Engineer: The target is an alpha-galactosidase from Strongyloidea, possibly a single domain of it: MLVVGLPNVTTDQAMVQMTLWSIWSAPLIMSNDLRVLKPEIKNILLNRDVIAVDQDPLGIMGKLVRRIEYVSIYVKPITPVLNGKSSYAVAVVNMHEEKDKQINFSLSSIGLTNENGYLLRNLWTGEDKGHVEPSYLLSFKLRPTSVSFAKLTVE

The starting design is a 69-residue minibinder: MRRERVLSLEEFDDFRMSFPDIEPVSAEDGFIHFRLRDKDGNEYDAYVNLITEYDKKNRLRFRVILERR

Here is the predicted structure of the unmutated complex.
Amino acid sequence: MLVVGLPNVTTDQAMVQMTLWSIWSAPLIMSNDLRVLKPEIKNILLNRDVIAVDQDPLGIMGKLVRRIEYVSIYVKPITPVLNGKSSYAVAVVNMHEEKDKQINFSLSSIGLTNENGYLLRNLWTGEDKGHVEPSYLLSFKLRPTSVSFAKLTVE
Amino acid sequence: MRRERVLSLEEFDDFRMSFPDIEPVSAEDGFIHFRLRDKDGNEYDAYVNLITEYDKKNRLRFRVILERR
Repeated sequence: MLVVGLPNVTTDQAMVQMTLWSIWSAPLIMSNDLRVLKPEIKNILLNRDVIAVDQDPLGIMGKLVRRIEYVSIYVKPITPVLNGKSSYAVAVVNMHEEKDKQINFSLSSIGLTNENGYLLRNLWTGEDKGHVEPSYLLSFKLRPTSVSFAKLTVE
Repeated sequence: MRRERVLSLEEFDDFRMSFPDIEPVSAEDGFIHFRLRDKDGNEYDAYVNLITEYDKKNRLRFRVILERR
């Protein structure tokens, strides 16, 4: 059950919950009335890109692939799959409840090694970075209890 | 044997690292049900939900009910 509708849940907390549920392929069951939610929380619950990762037809649960100093990186195989090469959703979660965190890592370091590269899209902001290679360095600055969530689509 | 724990986000990651085999089974009544196997081959059912800590910071916590199979 999503707890996003509870009093005093911040937008960062809501994004963390939605991201983790999406990574884990958990059913996004909402028992509350969307009409009474704050607009920013409602937009988080209705984010089609995040929901699509949750409901991805592969049905493969994402895994924790790296943790460095309170920052956890989850990788989930998703569609499309081209020539046996998977697309991926990548979540970067700052598990620290009080400190900002900065982290940098390459796509190849987390197992994204397709020589044809990927199309990179941030799922919360909607930003399209376009084509990136496995050597591309992802860089994140994360507020306490916050997340960055992206998909990397094979082409 | 049934154990209940309330874990921070970091503690939940540590909990998951203790179980190399973890598989979601179902999600009903506000819980995600995972099937787990530890390094020694012991099997567990974990029932996990997300709660907020009822204090002034309203921090996210995982409530985990762990049962040995």

What does the site look like?

Analyst: The binder's first helix lies against target Trp24, Leu64, Arg67, Tyr70 and Met95. Its strands cover target Gln13, Gln17, Trp21, Pro27 and Met61, and reach the acidic Glu97 and Glu98. Every structure and binding effect here is predicted by computation, not measured. Each candidate is compared with the template, the best design so far.

Engineer: Take L50M with F62R. Both original side chains touch target Trp21, with Leu50 also meeting Val3 and Gln17, and Phe62 meeting Trp24.

Analyst: The pair is predicted to be neutral, so the template stays. The binder shifts, Met50 retains only Trp21, and Arg62 hydrogen-bonds to target Gln17 while touching Trp24. New polar contacts may offset lost packing.

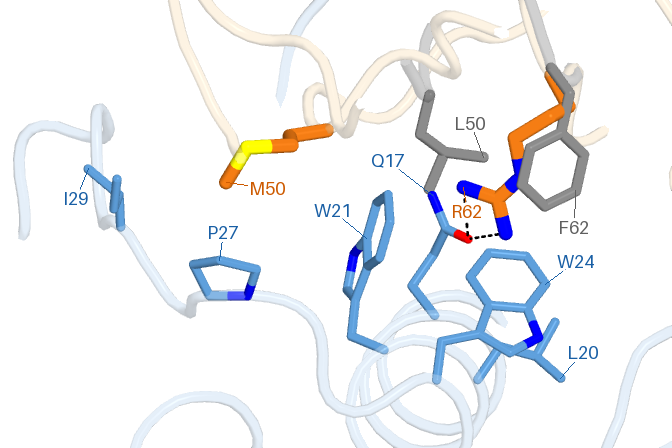
L50M and F62R near target Gln17, Trp21 and Trp24, with the old binder overlaid on the new pose, old side chains gray, new ones orange and target residues blue. These views use one predicted model apiece and draw its polar contacts as dashes; only those that persist from model to model count as bonds in the text.

Engineer: What about L9Y and F34I? Leu9 rests against target Met95, and Phe34 against target Met61.

Analyst: Predicted affinity decreases, and the candidate cannot be placed reliably. Tyrosine may be too bulky at position 9, or isoleucine may poorly replace the ring at 34.

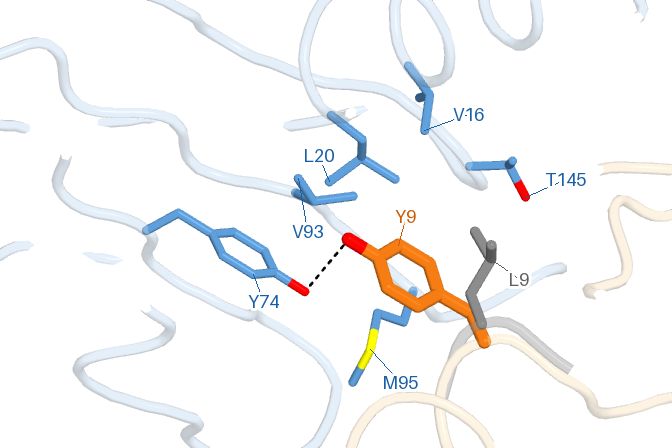
L9Y among target Val16, Leu20, Tyr74 and Met95.

Engineer: And L9M with L60F? Leu9 has its Met95 contact, while Leu60 lies against target Gln13 and Val16.

Analyst: Predicted affinity holds steady. Met9 still meets target Met95, as suits a flexible nonpolar chain. Phe60 trades target Val16 for Val3 and Gln17, while binder Phe62 loses Trp21, so the changes may cancel.

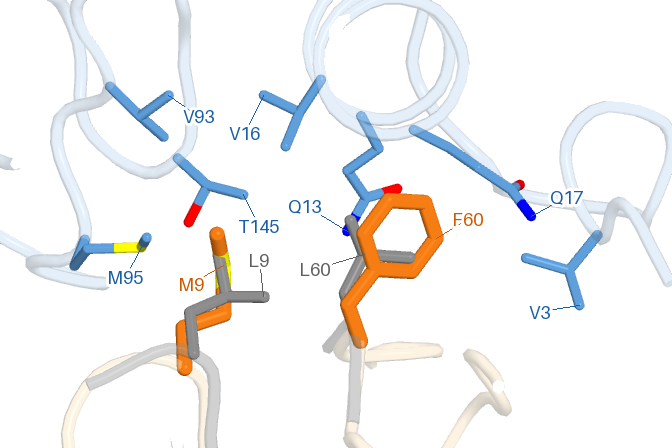
L60F and L9M near target Val3, Gln13, Gln17 and Met95.

Engineer: E10I comes with K57L. Glu10 touches target Tyr70, and Lys57 grazes target Gln13 and Glu98.

Analyst: The computed effect is neutral. Ile10 spreads across target Arg67, Tyr70 and Met95, while Leu57 stays peripheral. The wider contact brings no evident gain.

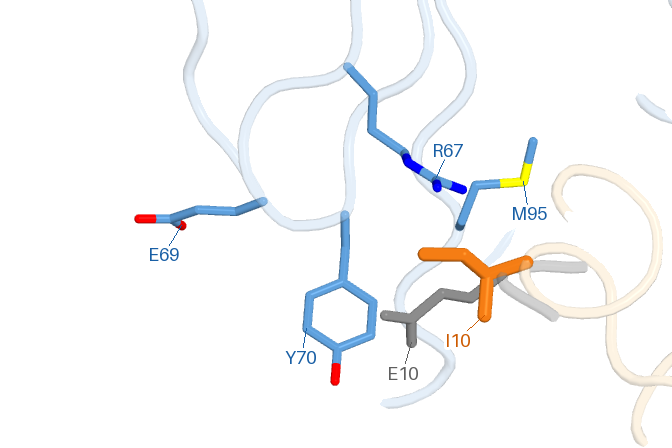
E10I beside target Arg67, Tyr70 and Met95.

Engineer: Suppose Glu10, beside target Tyr70, gets E10Y, along with I32L, where isoleucine meets target Trp21 and Ala26.

Analyst: This is expected to bind about as well as the template. Tyr10 contacts target Arg67, Tyr70 and Met95, with a backbone hydrogen bond to Arg67. Leu32 keeps the same partners, as its similar size would suggest.

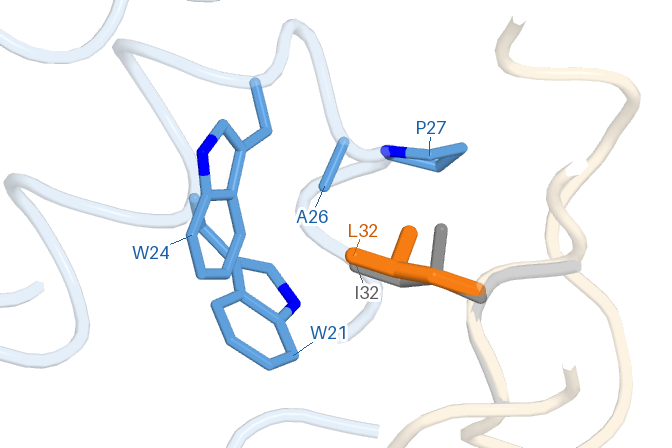
I32L beside target Trp21, Trp24 and Ala26.

Engineer: How do F12W and L50N fare? Phe12 leans on target Trp24, and Leu50 on target Val3, Gln17 and Trp21.

Analyst: They are predicted to be neutral. Trp12 keeps its partner, but the polar Asn50 gives up Trp21. A new salt bridge from binder Asp13 to target Arg67 may compensate.

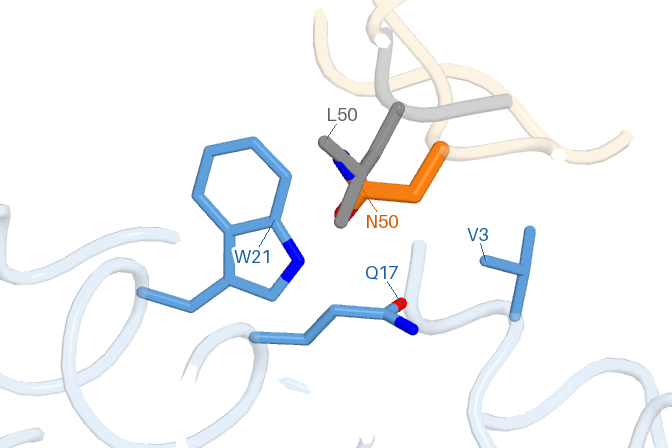
L50N near target Val3, Gln17 and Trp21.

Engineer: Consider R16M, T52I, E53D and F62L. Arg16 touches target Trp24, Phe62 touches both tryptophans, Thr52 brushes target Val9, and Glu53 has no regular partner.

Analyst: Predicted affinity hardly moves. Ile52 settles against Val9, while Met16, Asp53 and Leu62 make no lasting contact. The tryptophan contacts from positions 16 and 62 seem dispensable, unless Ile52 makes up for them.

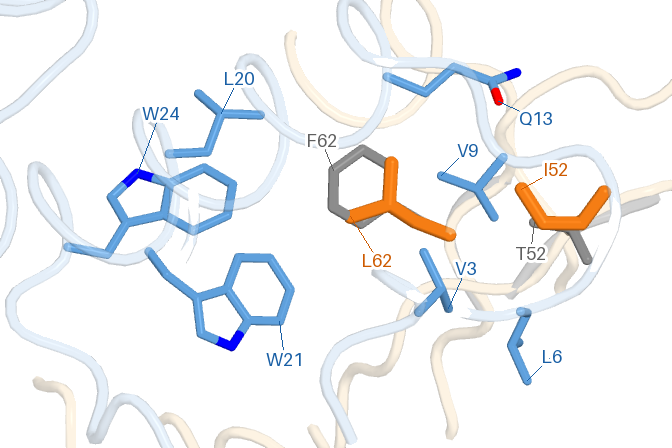
T52I and F62L near target Val9, Trp21 and Trp24.

Engineer: Now L9Q, R59M, L60M and R61F. Leu9 meets target Met95, and Leu60 target Gln13 and Val16. Both arginines form salt bridges with target Glu97, and Arg59 also with Glu98.

Analyst: The set is computed to be unfavorable, and no dependable binding position emerges. Removing both positive charges facing an acidic patch could explain it, as could a polar residue at position 9.

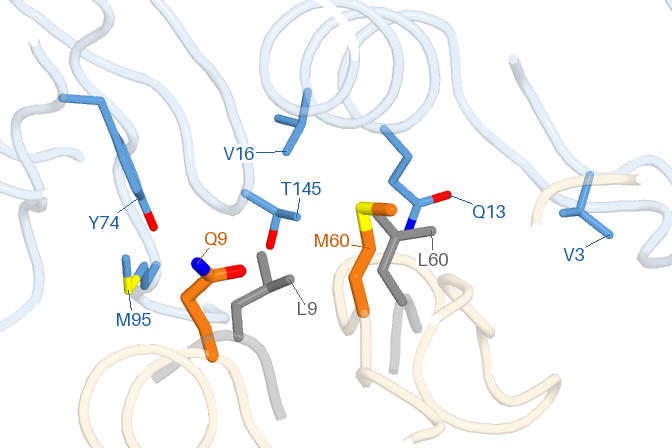
L60M and L9Q near target Gln13, Val16 and Met95.

Engineer: What of D29G and K57G? Asp29 has no stable contact, and Lys57 only skims target Gln13 and Glu98.

Analyst: The predicted effect is neutral. Neither glycine engages the target, and these loop side chains probably had little to contribute.

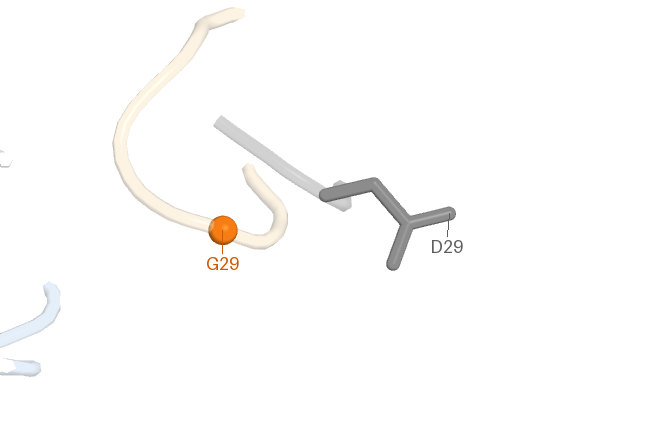
D29G, with no target residue near enough to draw.

Engineer: Next are M17E and L50F. Met17 lies against target Leu64, and Leu50 against target Val3, Gln17 and Trp21.

Analyst: This is expected to be a stronger binder, and it becomes the template. Phe50 contacts target Gln17, Leu20 and Trp21, while Glu17 sits lightly near target Leu64 and Arg67. The ring plausibly fills the nonpolar patch better, though the glutamate's charge may also help.

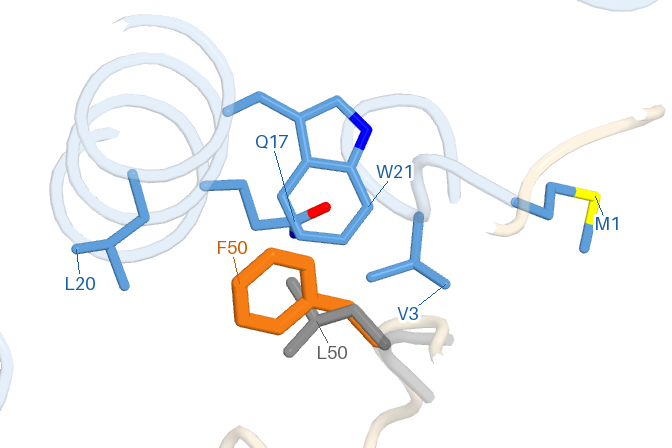
L50F among target Gln17, Leu20 and Trp21.

Engineer: On that template, what do P24V and I51F do? Pro24 contacts target Met61, and Ile51 grazes target Val3.

Analyst: They are predicted to be deleterious. Val24 keeps Met61, and Phe51 merely brushes target Leu6. The contacts don't explain the loss.

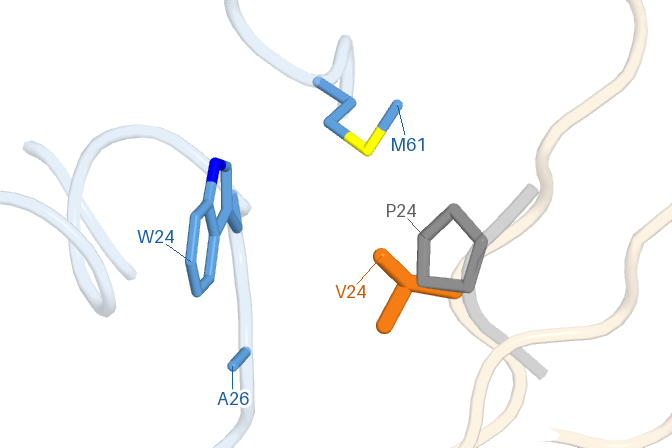
P24V near target Trp24, Ala26 and Met61.

Engineer: E10Y returns, now with D29N. Glu10 still touches target Tyr70, and Asp29 lightly meets target Met1 and Ile29.

Analyst: Predicted affinity increases, and both mutations enter the template. Tyr10 lies against target Arg67 and Tyr70 and makes the backbone hydrogen bond to Arg67, while Asn29 remains marginal. An aromatic ring suits those neighbors, but E10Y was in a neutral pair earlier, so the gain may depend on context or on D29N.

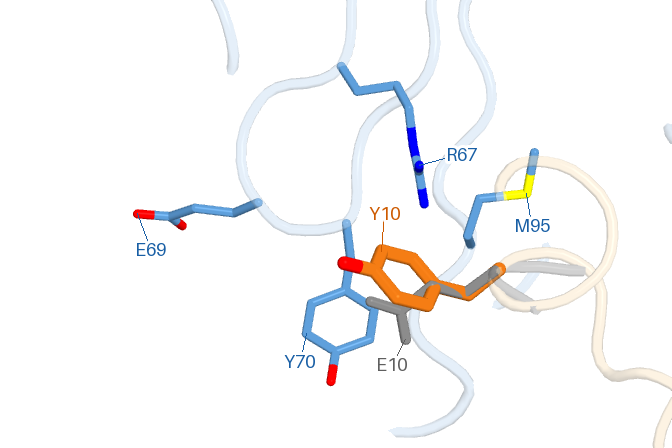
E10Y beside target Arg67, Tyr70 and Met95.

Engineer: How about F50Q and I51Y? Phe50 covers target Val3, Gln17, Leu20 and Trp21, and Ile51 just reaches Val3.

Analyst: Expect a weaker binder. Gln50 loses Val3 and Leu20, and Tyr51 finds no partner. That fits a preference for the ring at 50, although both aromatic replacements at 51 also appear in candidates predicted to be weaker.

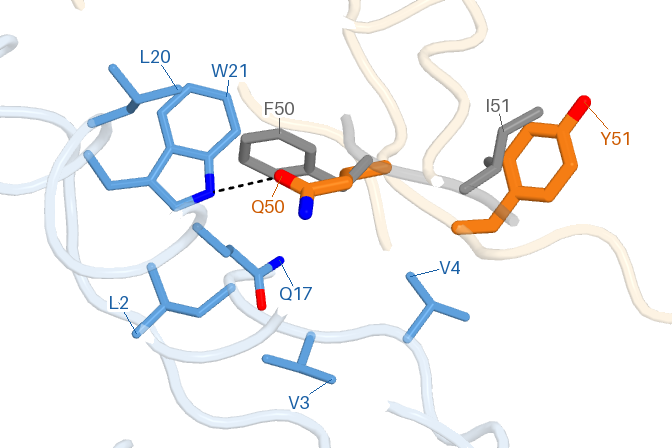
F50Q and I51Y near target Val3, Gln17, Leu20 and Trp21.

Engineer: Take I22K, P24T, S26G and T52I. Ile22 and Pro24 touch target Met61. Ser26 skims target Pro27, and Thr52 target Leu6 and Val9.

Analyst: The predicted effect is positive, and all four carry forward. Thr24 hydrogen-bonds to the backbone of target Trp24, which neither proline nor valine side chains can do. Ile52 rests on Val9, while Lys22 and Gly26 make only light contact. The hydrogen bond is a plausible contributor, but no mutation is isolated.

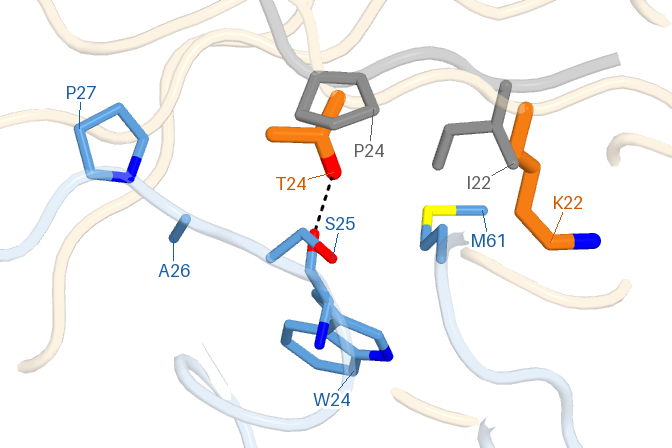
P24T and I22K near target Trp24, Ala26 and Met61.

Engineer: What happens with Y10F and R59E? Tyr10 now contacts target Tyr70 and Met95, and Arg59 bridges to target Glu97 and Glu98.

Analyst: That pair is computed to be unfavorable. Phe10 still lies against target Tyr70 and meets Arg67, but Glu59 loses the salt bridges and puts a negative charge beside Glu97. Repulsion is the likelier cause.

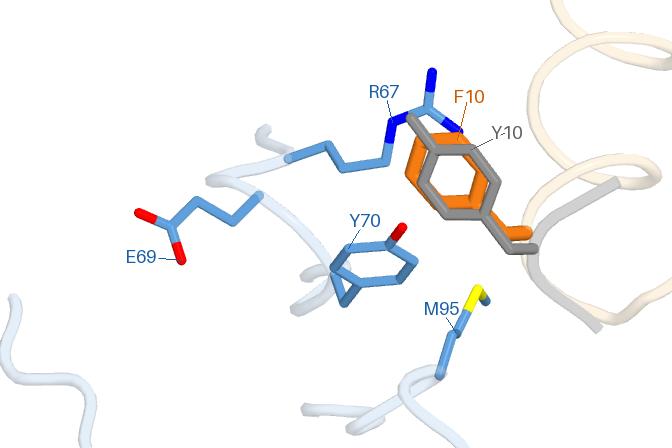
Y10F beside target Arg67, Tyr70 and Met95.

Engineer: And L9A, N49Q, I52V and N58Q? Leu9 touches target Met95, Ile52 touches target Val9, and Asn49 has no consistent contact. Asn58 hydrogen-bonds to the backbone of target Asn8 and, through its own backbone, to Gln13.

Analyst: Predicted affinity is essentially unchanged. Ala9 still reaches Met95, Gln49 stays unengaged, Val52 loosens, and Gln58 keeps only the Gln13 bond. Position 9 apparently tolerates a small nonpolar residue.

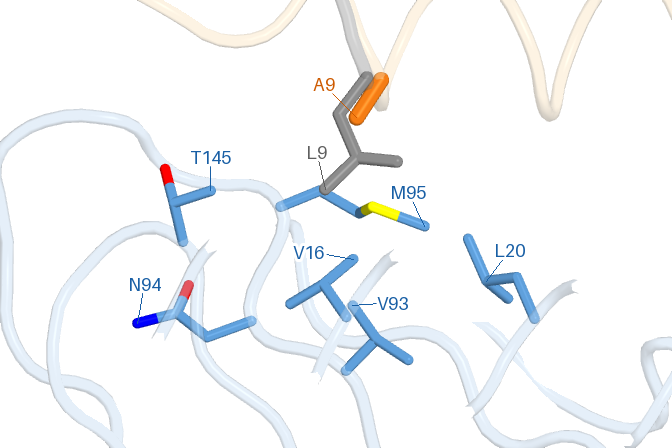
L9A near target Val16, Leu20 and Met95.

Engineer: What about E17D with I52V? Glu17 lies against target Leu64, and Ile52 against target Val9.

Analyst: These are predicted to be neutral. Both contacts survive the shortening, and Asp17 forms a salt bridge with target Arg67. Such an exposed ion pair may add little.

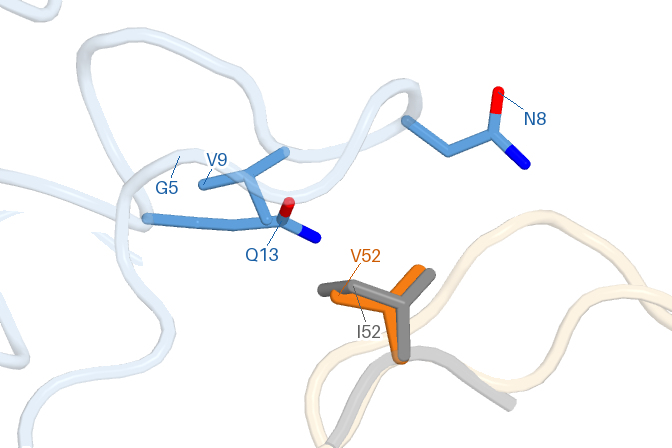
I52V near target Asn8, Val9 and Gln13.

Engineer: Consider A27V and F62V. Ala27 touches target Pro27, and Phe62 at this point only grazes target Leu20.

Analyst: The combination is predicted to be beneficial and becomes the template. Val27 nestles among target Trp21, Ala26, Pro27 and Ile29, while Val62 has no persistent contact. The branched side chain probably fills space that alanine left empty, though F62V may contribute indirectly.

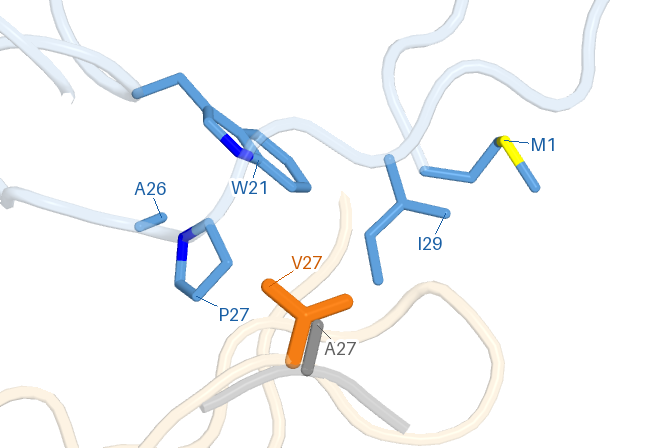
A27V among target Trp21, Ala26, Pro27 and Ile29.

Engineer: Then L9E, K22V, G30M and F31Y. Leu9 meets target Met95, and Lys22 brushes target Met61. Gly30 shares a backbone hydrogen bond with target Met1, which Phe31 touches lightly.

Analyst: Predicted affinity decreases sharply, with no trustworthy placement on the target. Glu9 would bring a charge into largely nonpolar surroundings, and replacing Gly30 could distort its loop. Either could be responsible.

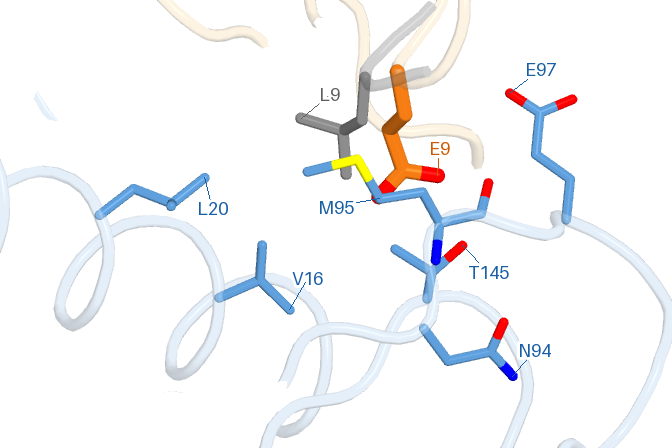
L9E near target Val16, Leu20, Met95 and Glu97, with the variant overlaid on the earlier design's pose.

Engineer: Which design comes out best overall?

Analyst: The one that gained A27V and F62V, which also carries E10Y, M17E, I22K, P24T, S26G, D29N, L50F and T52I. It is expected to be a far stronger binder than the start, and its interface is modelled with confidence. Its sequence is: MRRERVLSLYEFDDFRESFPDKETVGVENGFIHFRLRDKDGNEYDAYVNFIIEYDKKNRLRVRVILERR

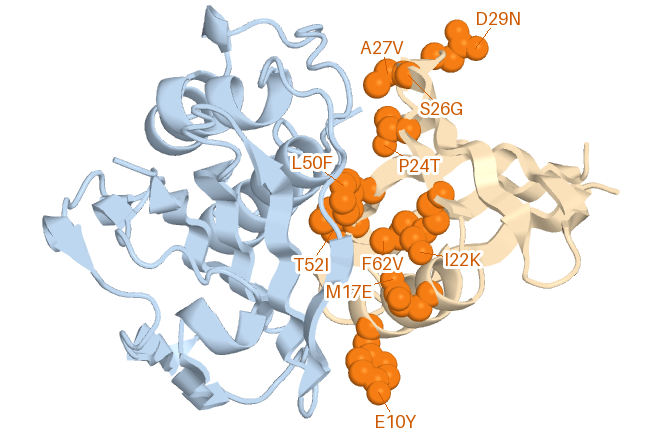
The final complex, with the target pale blue, the binder pale orange and side chains that differ from the start as orange spheres.

Engineer: So what does this target want from a binder?

Analyst: The predictions favor nonpolar cover around target Trp21 and Trp24: an aromatic ring at binder position 50, valine at 27, and support from Phe12, Ile32 and Phe34. Binder Thr24 adds a hydrogen bond to the target backbone, while Ile52 and Leu60 cover target Val9 and Val16. Position 62 needs no large ring.

On the binder's helix, they favor a nonaromatic, nonpolar residue at 9 against target Met95 and tyrosine at 10 beside target Arg67 and Tyr70. Binder Asp13 hydrogen-bonds to target Ser72 and Tyr74, and Asp14 pairs with Arg67. Arginines at 59 and 61 complement the target's Glu97 and Glu98 patch.

They argue against a negative charge at binder position 59, polar or bulky residues at 9, aromatics at 51 and giving up the ring at 50. Because the mutations came in groups, each of these preferences remains an inference.